Student: Which surface does this minibinder cover on its target, a response regulator receiver protein from Sediminispirochaeta?

Target: MSTILVIDDNDSYRAMLTMFLTEKEFMVIQADNGKSGWKLLHNQKPNLVILDIVMPDQEGIETLIQLRKEYPRLPVIAISGGGKIGPDNYLKLAKAFGADETFEKPVSNTVLLSAIRTLLEP

Starting binder: NEEDEEDEEEKEAIELLKKLIASIIRAMIKIIEQSISGDDKEKKEEYIDLFKKYEDKVLKSNFDDADEVIEFATEVFKEFMKIIAENQ

Predicted structure:
Amino acid sequence: MSTILVIDDNDSYRAMLTMFLTEKEFMVIQADNGKSGWKLLHNQKPNLVILDIVMPDQEGIETLIQLRKEYPRLPVIAISGGGKIGPDNYLKLAKAFGADETFEKPVSNTVLLSAIRTLLEP
Amino acid sequence: NEEDEEDEEEKEAIELLKKLIASIIRAMIKIIEQSISGDDKEKKEEYIDLFKKYEDKVLKSNFDDADEVIEFATEVFKEFMKIIAENQ
Repeated sequence: MSTILVIDDNDSYRAMLTMFLTEKEFMVIQADNGKSGWKLLHNQKPNLVILDIVMPDQEGIETLIQLRKEYPRLPVIAISGGGKIGPDNYLKLAKAFGADETFEKPVSNTVLLSAIRTLLEP
Repeated sequence: NEEDEEDEEEKEAIELLKKLIASIIRAMIKIIEQSISGDDKEKKEEYIDLFKKYEDKVLKSNFDDADEVIEFATEVFKEFMKIIAENQ
């Protein structure tokens, strides 16, 4: 059973992702900010991270940078809603900083599941 | 008119993106401070000075579009990762 860490400060969207992924038989651990997500990452060692890039004070991008530094092989799916510079620019930055896949919120459940399964393949 | 409004929105997006990248470069400087410590003080100061120049450059440069800003950020990140790898 693969463990997915979801880092997103939007309580409703994070809960929706958790319900969906749990229904698909993933173990899901959650964080509502980059700092707590970072601690869970060290302690729980998930197989994949879903990261909201648009979090306060550049916290999403900073988390991605640290993740790429410390865990270069851990798959990361970056998601982005609106934000000051628009979702396209945030997603381009996430890709440039090493995200394996990028999606604009809301992401289709089918697309997200397919990306997760692809990235978890050996 | 609509064309003028779109041009102002693009310019505003570019300026916000430049500020975001400057803030990210400041975060990279903090990571460099934490990652290169002890006996290599001169090398650490050289890297910090370099990234302060990148921060200044992104804020002062005129970019034609957001893609140019992102390209600049990509090159800064590549150098950051090289520095981290060489000092681990």

Tutor: Its first and third helices cover a hydrophobic patch that includes the target's I61, I65, I85, L93 and F97, bordered by polar and charged residues. All structures here are computed, and each outcome comes from comparing modelled interfaces, not from measurement.

Student: Does L17G leave predicted binding better or worse than in the starting design?

Tutor: Far worse. L17, in the binder's first helix, rests against the target's I85, and with glycine there is no reliable bound arrangement. Losing the side chain probably removes hydrophobic contact and loosens the helix. The starting design remains the current lead.

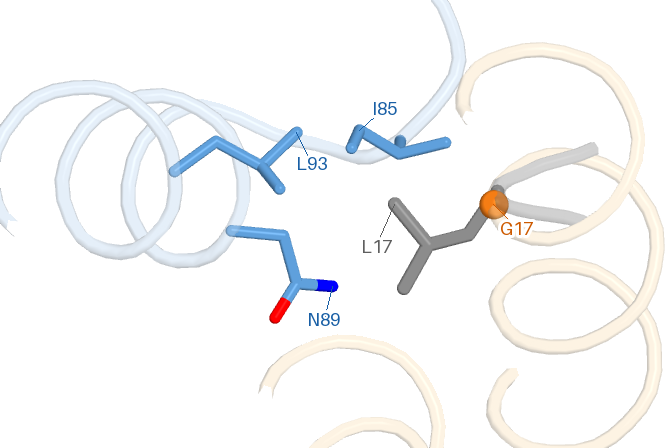
L17G beside the target's I85, N89 and L93, with the old side chain gray, the new residue orange and target residues blue. Throughout, dashed lines are the polar contacts of just the one model drawn; only those that persist from model to model count as bonds in the text.

Student: Is predicted binding gained or reduced with L17Y and S35W together?

Tutor: Greatly reduced, and the pair is dropped. The binder's S35, further along the first helix, only grazes the target's K69, while L17 meets I85. The variant cannot be placed with confidence. Either larger aromatic might crowd the interface, but their effects cannot be separated.

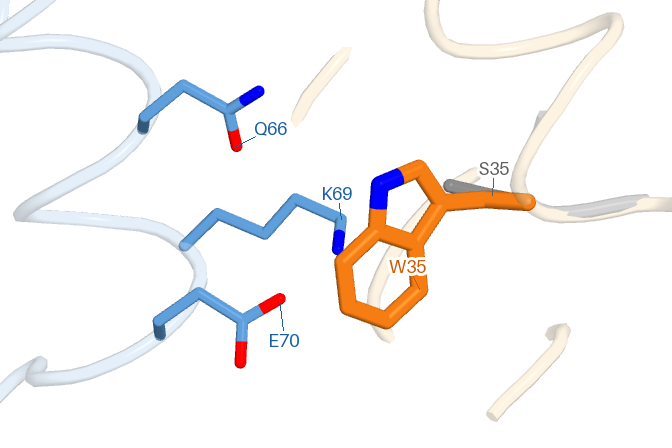
S35W, laid onto the earlier design's pose, near the target's Q66, K69 and E70.

Student: How does a variant with L20Q and A66P fare in the predictions?

Tutor: Far worse, with no dependable placement, so neither stays. The binder's L20 lies against the target's Q58 and Y90, and its A66, in the third helix, brushes N89. Glutamine makes a greasy contact polar, and proline can disrupt a helix; either could be responsible.

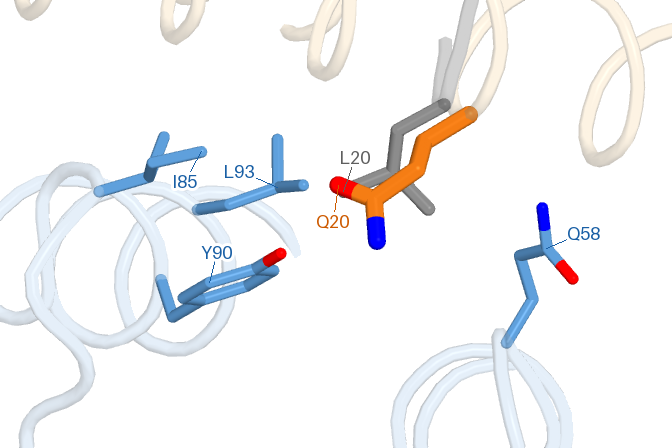
L20Q with the target's Q58, I85, Y90 and L93.

Student: Would you expect L16P with D67E to help the binder engage?

Tutor: No, they should hinder it, and both are discarded. Proline at binder position 16 still touches the target's K84, as leucine does, but may strain the first helix. In the third helix, D67 forms a salt bridge with the target's K92, whereas the longer E67 finds no steady partner. Keeping the charge does not guarantee keeping the bridge.

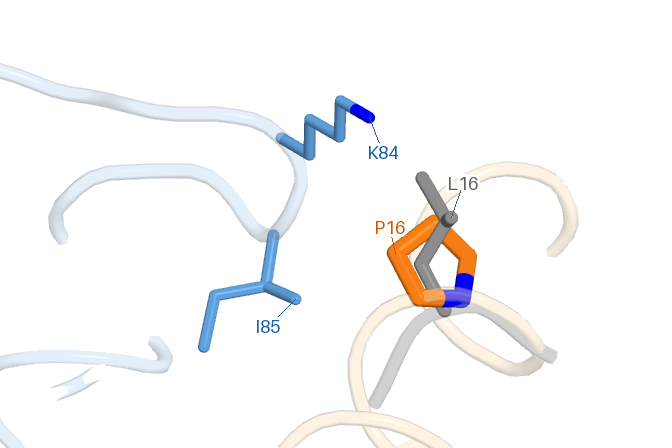
L16P next to the target's K84 and I85.

Student: Would you tag A66L as better, worse or a tie?

Tutor: Worse, by prediction, so alanine stays. Leucine makes fuller contact with the target's N89, but the binder's L20 loses its contact with Y90. Added bulk at this polar edge may shift the binder's seating.

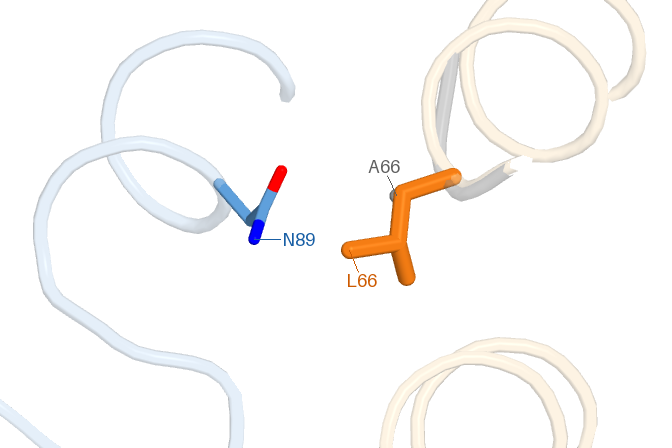
A66L beside the target's N89.

Student: In which direction does A27F shift predicted affinity?

Tutor: Upward. Alanine at this first-helix position reaches only the target's E62, while phenylalanine also lies against I65 and Q66. The ring probably fills spare room, covering hydrophobic I65 and the carbon stretches of its polar neighbours. This variant becomes the current lead.

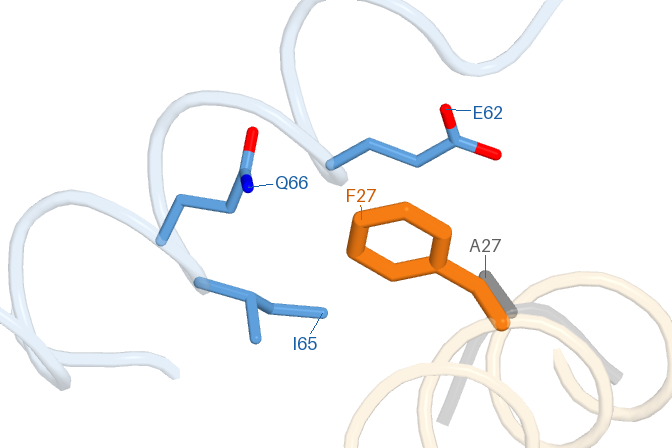
A27F with the target's E62, I65 and Q66.

Student: Does L16E leave modelled binding better or worse than the current lead's?

Tutor: Neither; it looks about equal, and leucine is retained. Glutamate rests against the target's K84 just as leucine does, but no salt bridge appears despite the opposite charges. The binder's M81 also loses contact with the target's R68, with no evident net cost.

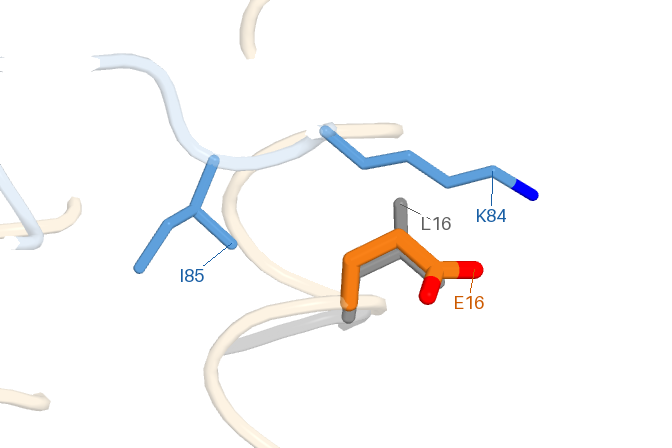
L16E near the target's K84 and I85.

Student: Is binding gained or reduced with I70H plus M81Y, both in the third helix?

Tutor: Reduced, in the model, so neither is kept. Histidine preserves isoleucine's contacts with the target's N89, K92 and L93 and adds a hydrogen bond to N89. Tyrosine keeps methionine's contact with R68 and also reaches F97.

Elsewhere, the binder's L20, M28 and F77 pick up the target's L93, F97 and A96 respectively, while A73 loses F97, T74 loses A96 and F77 loses I65. The rearranged packing seems to fit less well, though neither mutation can be singled out.

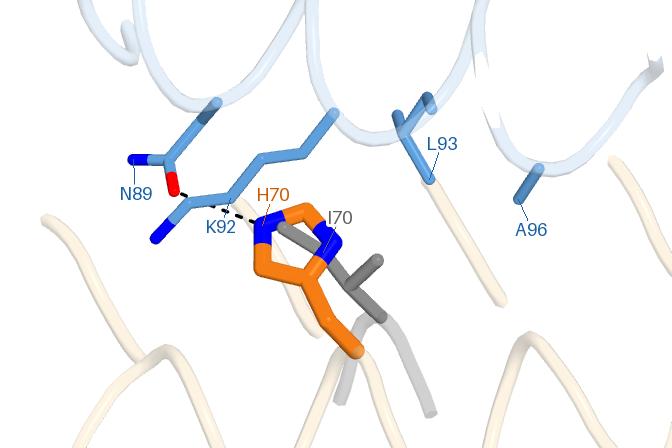
I70H among the target's N89, K92, L93 and A96.

Student: How is F77V predicted to fare against the current lead?

Tutor: Far worse, so phenylalanine stays. From the binder's third helix, F77 spans the target's I65, R68 and F97, but valine reaches only F97. It is hydrophobic too, yet apparently too short to fill this space.

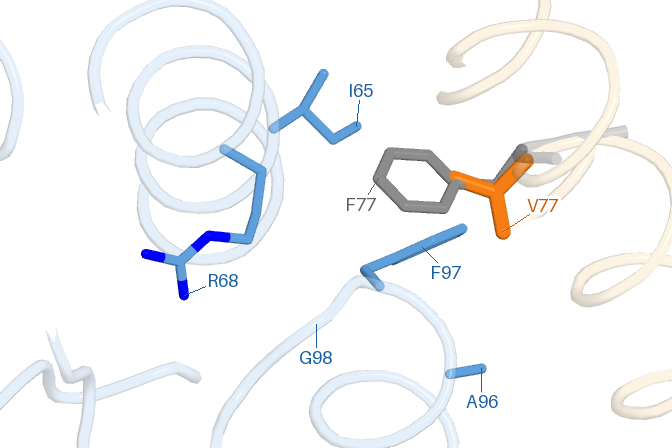
F77V with the target's I65, R68, A96, F97 and G98.

Student: Would you expect L17K to help engagement?

Tutor: No, it should hinder it severely, and it is set aside. In the current lead, L17 sits against the target's I85 and L93; with lysine, the complex has no trustworthy arrangement. A charge is probably costly between those greasy side chains. Together with the glycine result, this suggests a need for a fitted hydrophobic residue.

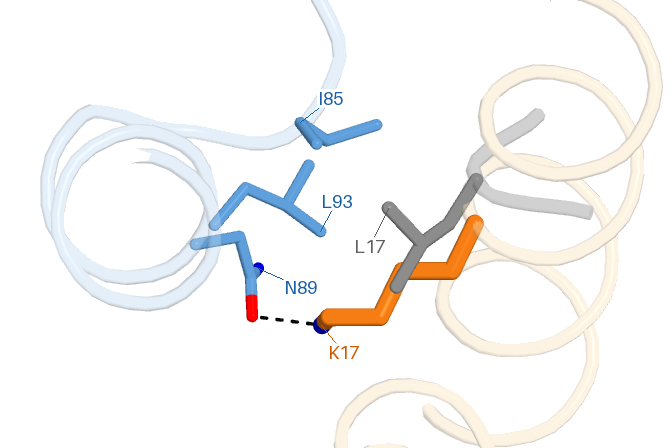
L17K beside the target's I85, N89 and L93.

Student: Better, worse or a tie for S23G?

Tutor: The prediction is worse, so serine remains. S23, in the binder's first helix, hydrogen-bonds to the target's Q58. Glycine still bonds to Q58 through its backbone, so the loss may reflect the missing hydroxyl or a more flexible helix.

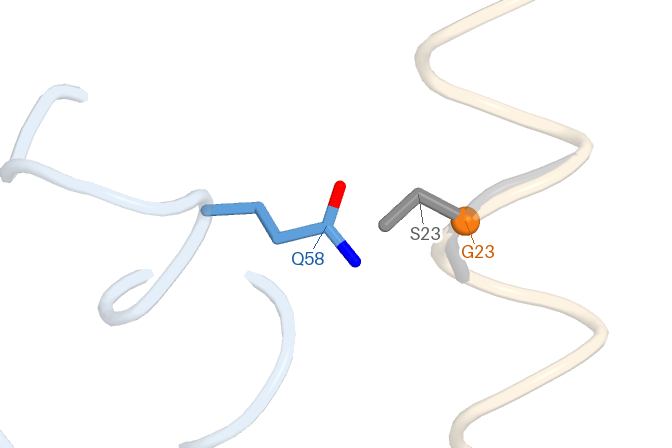
S23G next to the target's Q58.

Student: Which way do F27V and A73L together move affinity?

Tutor: Sharply downward, as modelled, with no convincing bound position, and both are dropped. Valine removes the ring covering the target's E62, I65 and Q66. Leucine adds bulk where the binder's A73, in the third helix, already meets F97. A gap, a clash or both could explain it.

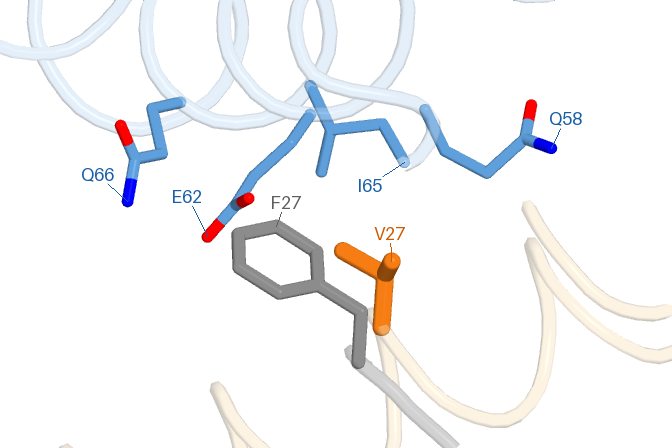
F27V with the target's Q58, E62, I65 and Q66.

Student: Do L16A and E75K leave predicted binding better or worse?

Tutor: Worse, so the current lead stands. Alanine at binder position 16 still touches the target's K84, and third-helix position 75 has no steady target contact with either charge. The contacts do not explain this loss.

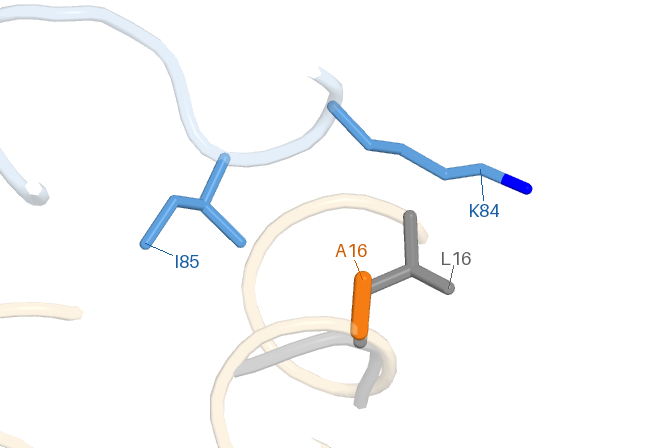
L16A near the target's K84 and I85.

Student: Is modelled binding gained or reduced with A13I and D65N?

Tutor: Gained, and this variant becomes the current lead. The binder's A13, in the first helix, hardly reaches the target's I85, whereas isoleucine settles against it, extending the hydrophobic contact beside L17. Binder position 65 lies in a loop and makes no lasting target contact as either residue. A13I offers the more visible explanation, but removing a negative charge could also matter, and neither is tested alone.

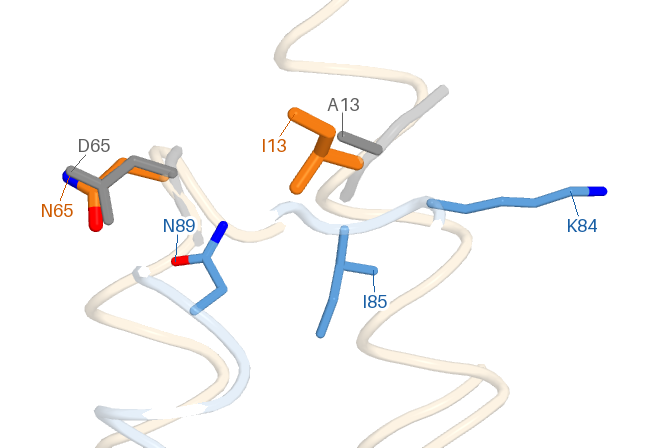
A13I and D65N, with the target's K84, I85 and N89.

Student: How does S23G combined with A66F fare?

Tutor: Far worse in the prediction, and neither carries forward. Glycine again holds the target's Q58 through its backbone, and phenylalanine presses on N89, which alanine only skims. The binder's L20 gains contact with L93, but I70 loses N89 and A73 loses F97. S23G is unfavorable alone, and the ring may add to that by displacing the third helix.

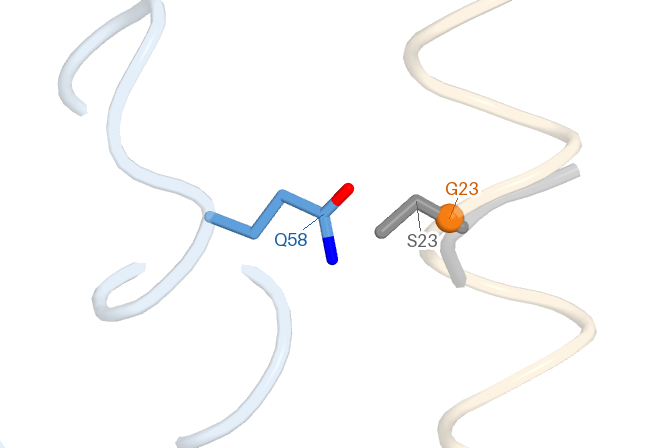
S23G beside the target's Q58.

Student: Would you expect L16E with A66F to help?

Tutor: No, the pair should hinder engagement, so it is discarded. Unlike leucine, E16 here only brushes the target's K84 and I85. F66 again meets N89, and the binder's I70 again loses that contact. Since L16E alone is about neutral in an earlier lead, suspicion falls on the bulky F66, although this remains an inference.

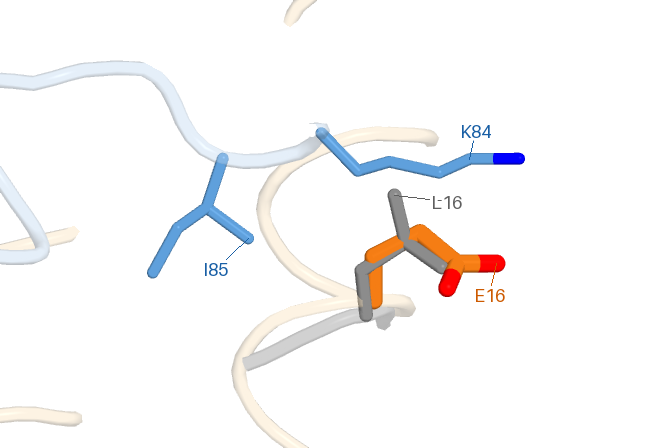
L16E with the target's K84 and I85.

Student: How would you tag I70V: better, worse or a tie?

Tutor: A predicted tie, so isoleucine stays. The shorter valine keeps the target's K92 and L93 but gives up N89. That contact therefore looks dispensable, and its loss alone probably does not explain the A66F variants.

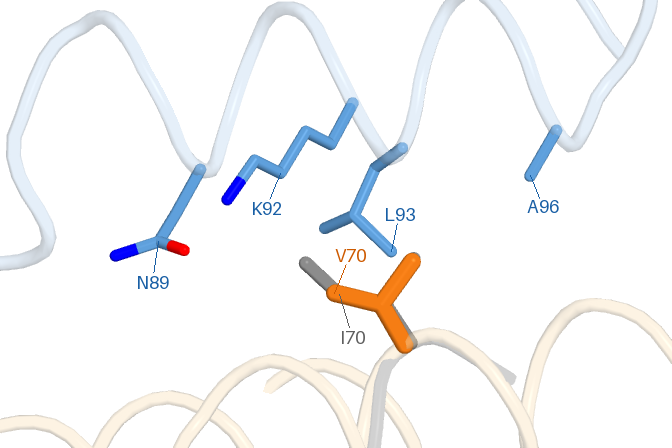
I70V among the target's N89, K92, L93 and A96.

Student: Which design comes out best overall?

Tutor: The one carrying A13I, A27F and D65N. Its interface is modelled with confidence, and its predicted binding is far better than the starting design's.

Final binder: NEEDEEDEEEKEIIELLKKLIASIIRFMIKIIEQSISGDDKEKKEEYIDLFKKYEDKVLKSNFDNADEVIEFATEVFKEFMKIIAENQ

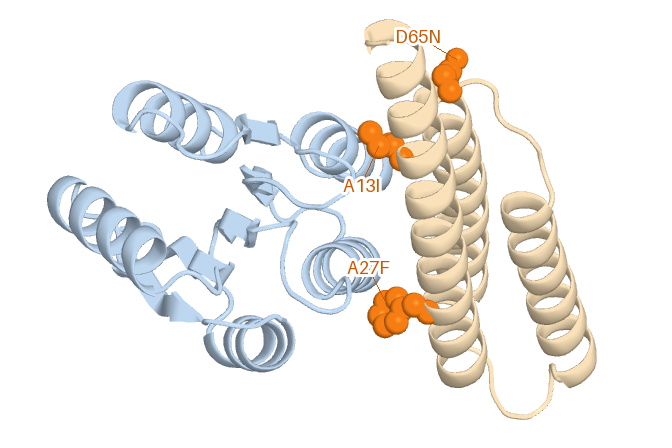
The whole final complex, with the target pale blue, the binder pale orange and the side chains changed by A13I, A27F and D65N as orange spheres.

Student: So what does this target want from a binder?

Tutor: The predictions favor hydrophobic side chains sized to their spaces. On the binder's first helix, that means leucine at 17 against the target's I85 and phenylalanine at 27 across E62, I65 and Q66. Isoleucine at 13 probably helps cover I85. On the third helix, F77 needs its reach across I65, R68 and F97, while position 70 accepts isoleucine or valine against K92 and L93.

The binder's L20, I21, I24, A73, T74, F80, M81, I31 and I84 complete the modelled packing, though none is tested alone. Among polar contacts, the predictions favor the binder's S23 at the target's Q58 and, less certainly, D67 at K92. Position 16 tolerates glutamate.

They disfavor glycine or lysine at binder position 17, glycine at 23, a short side chain at 77 and bulk at 66. Helical prolines also look risky, though they appear only in paired mutations. An added contact or hydrogen bond seems worthwhile only when the surrounding packing stays in place.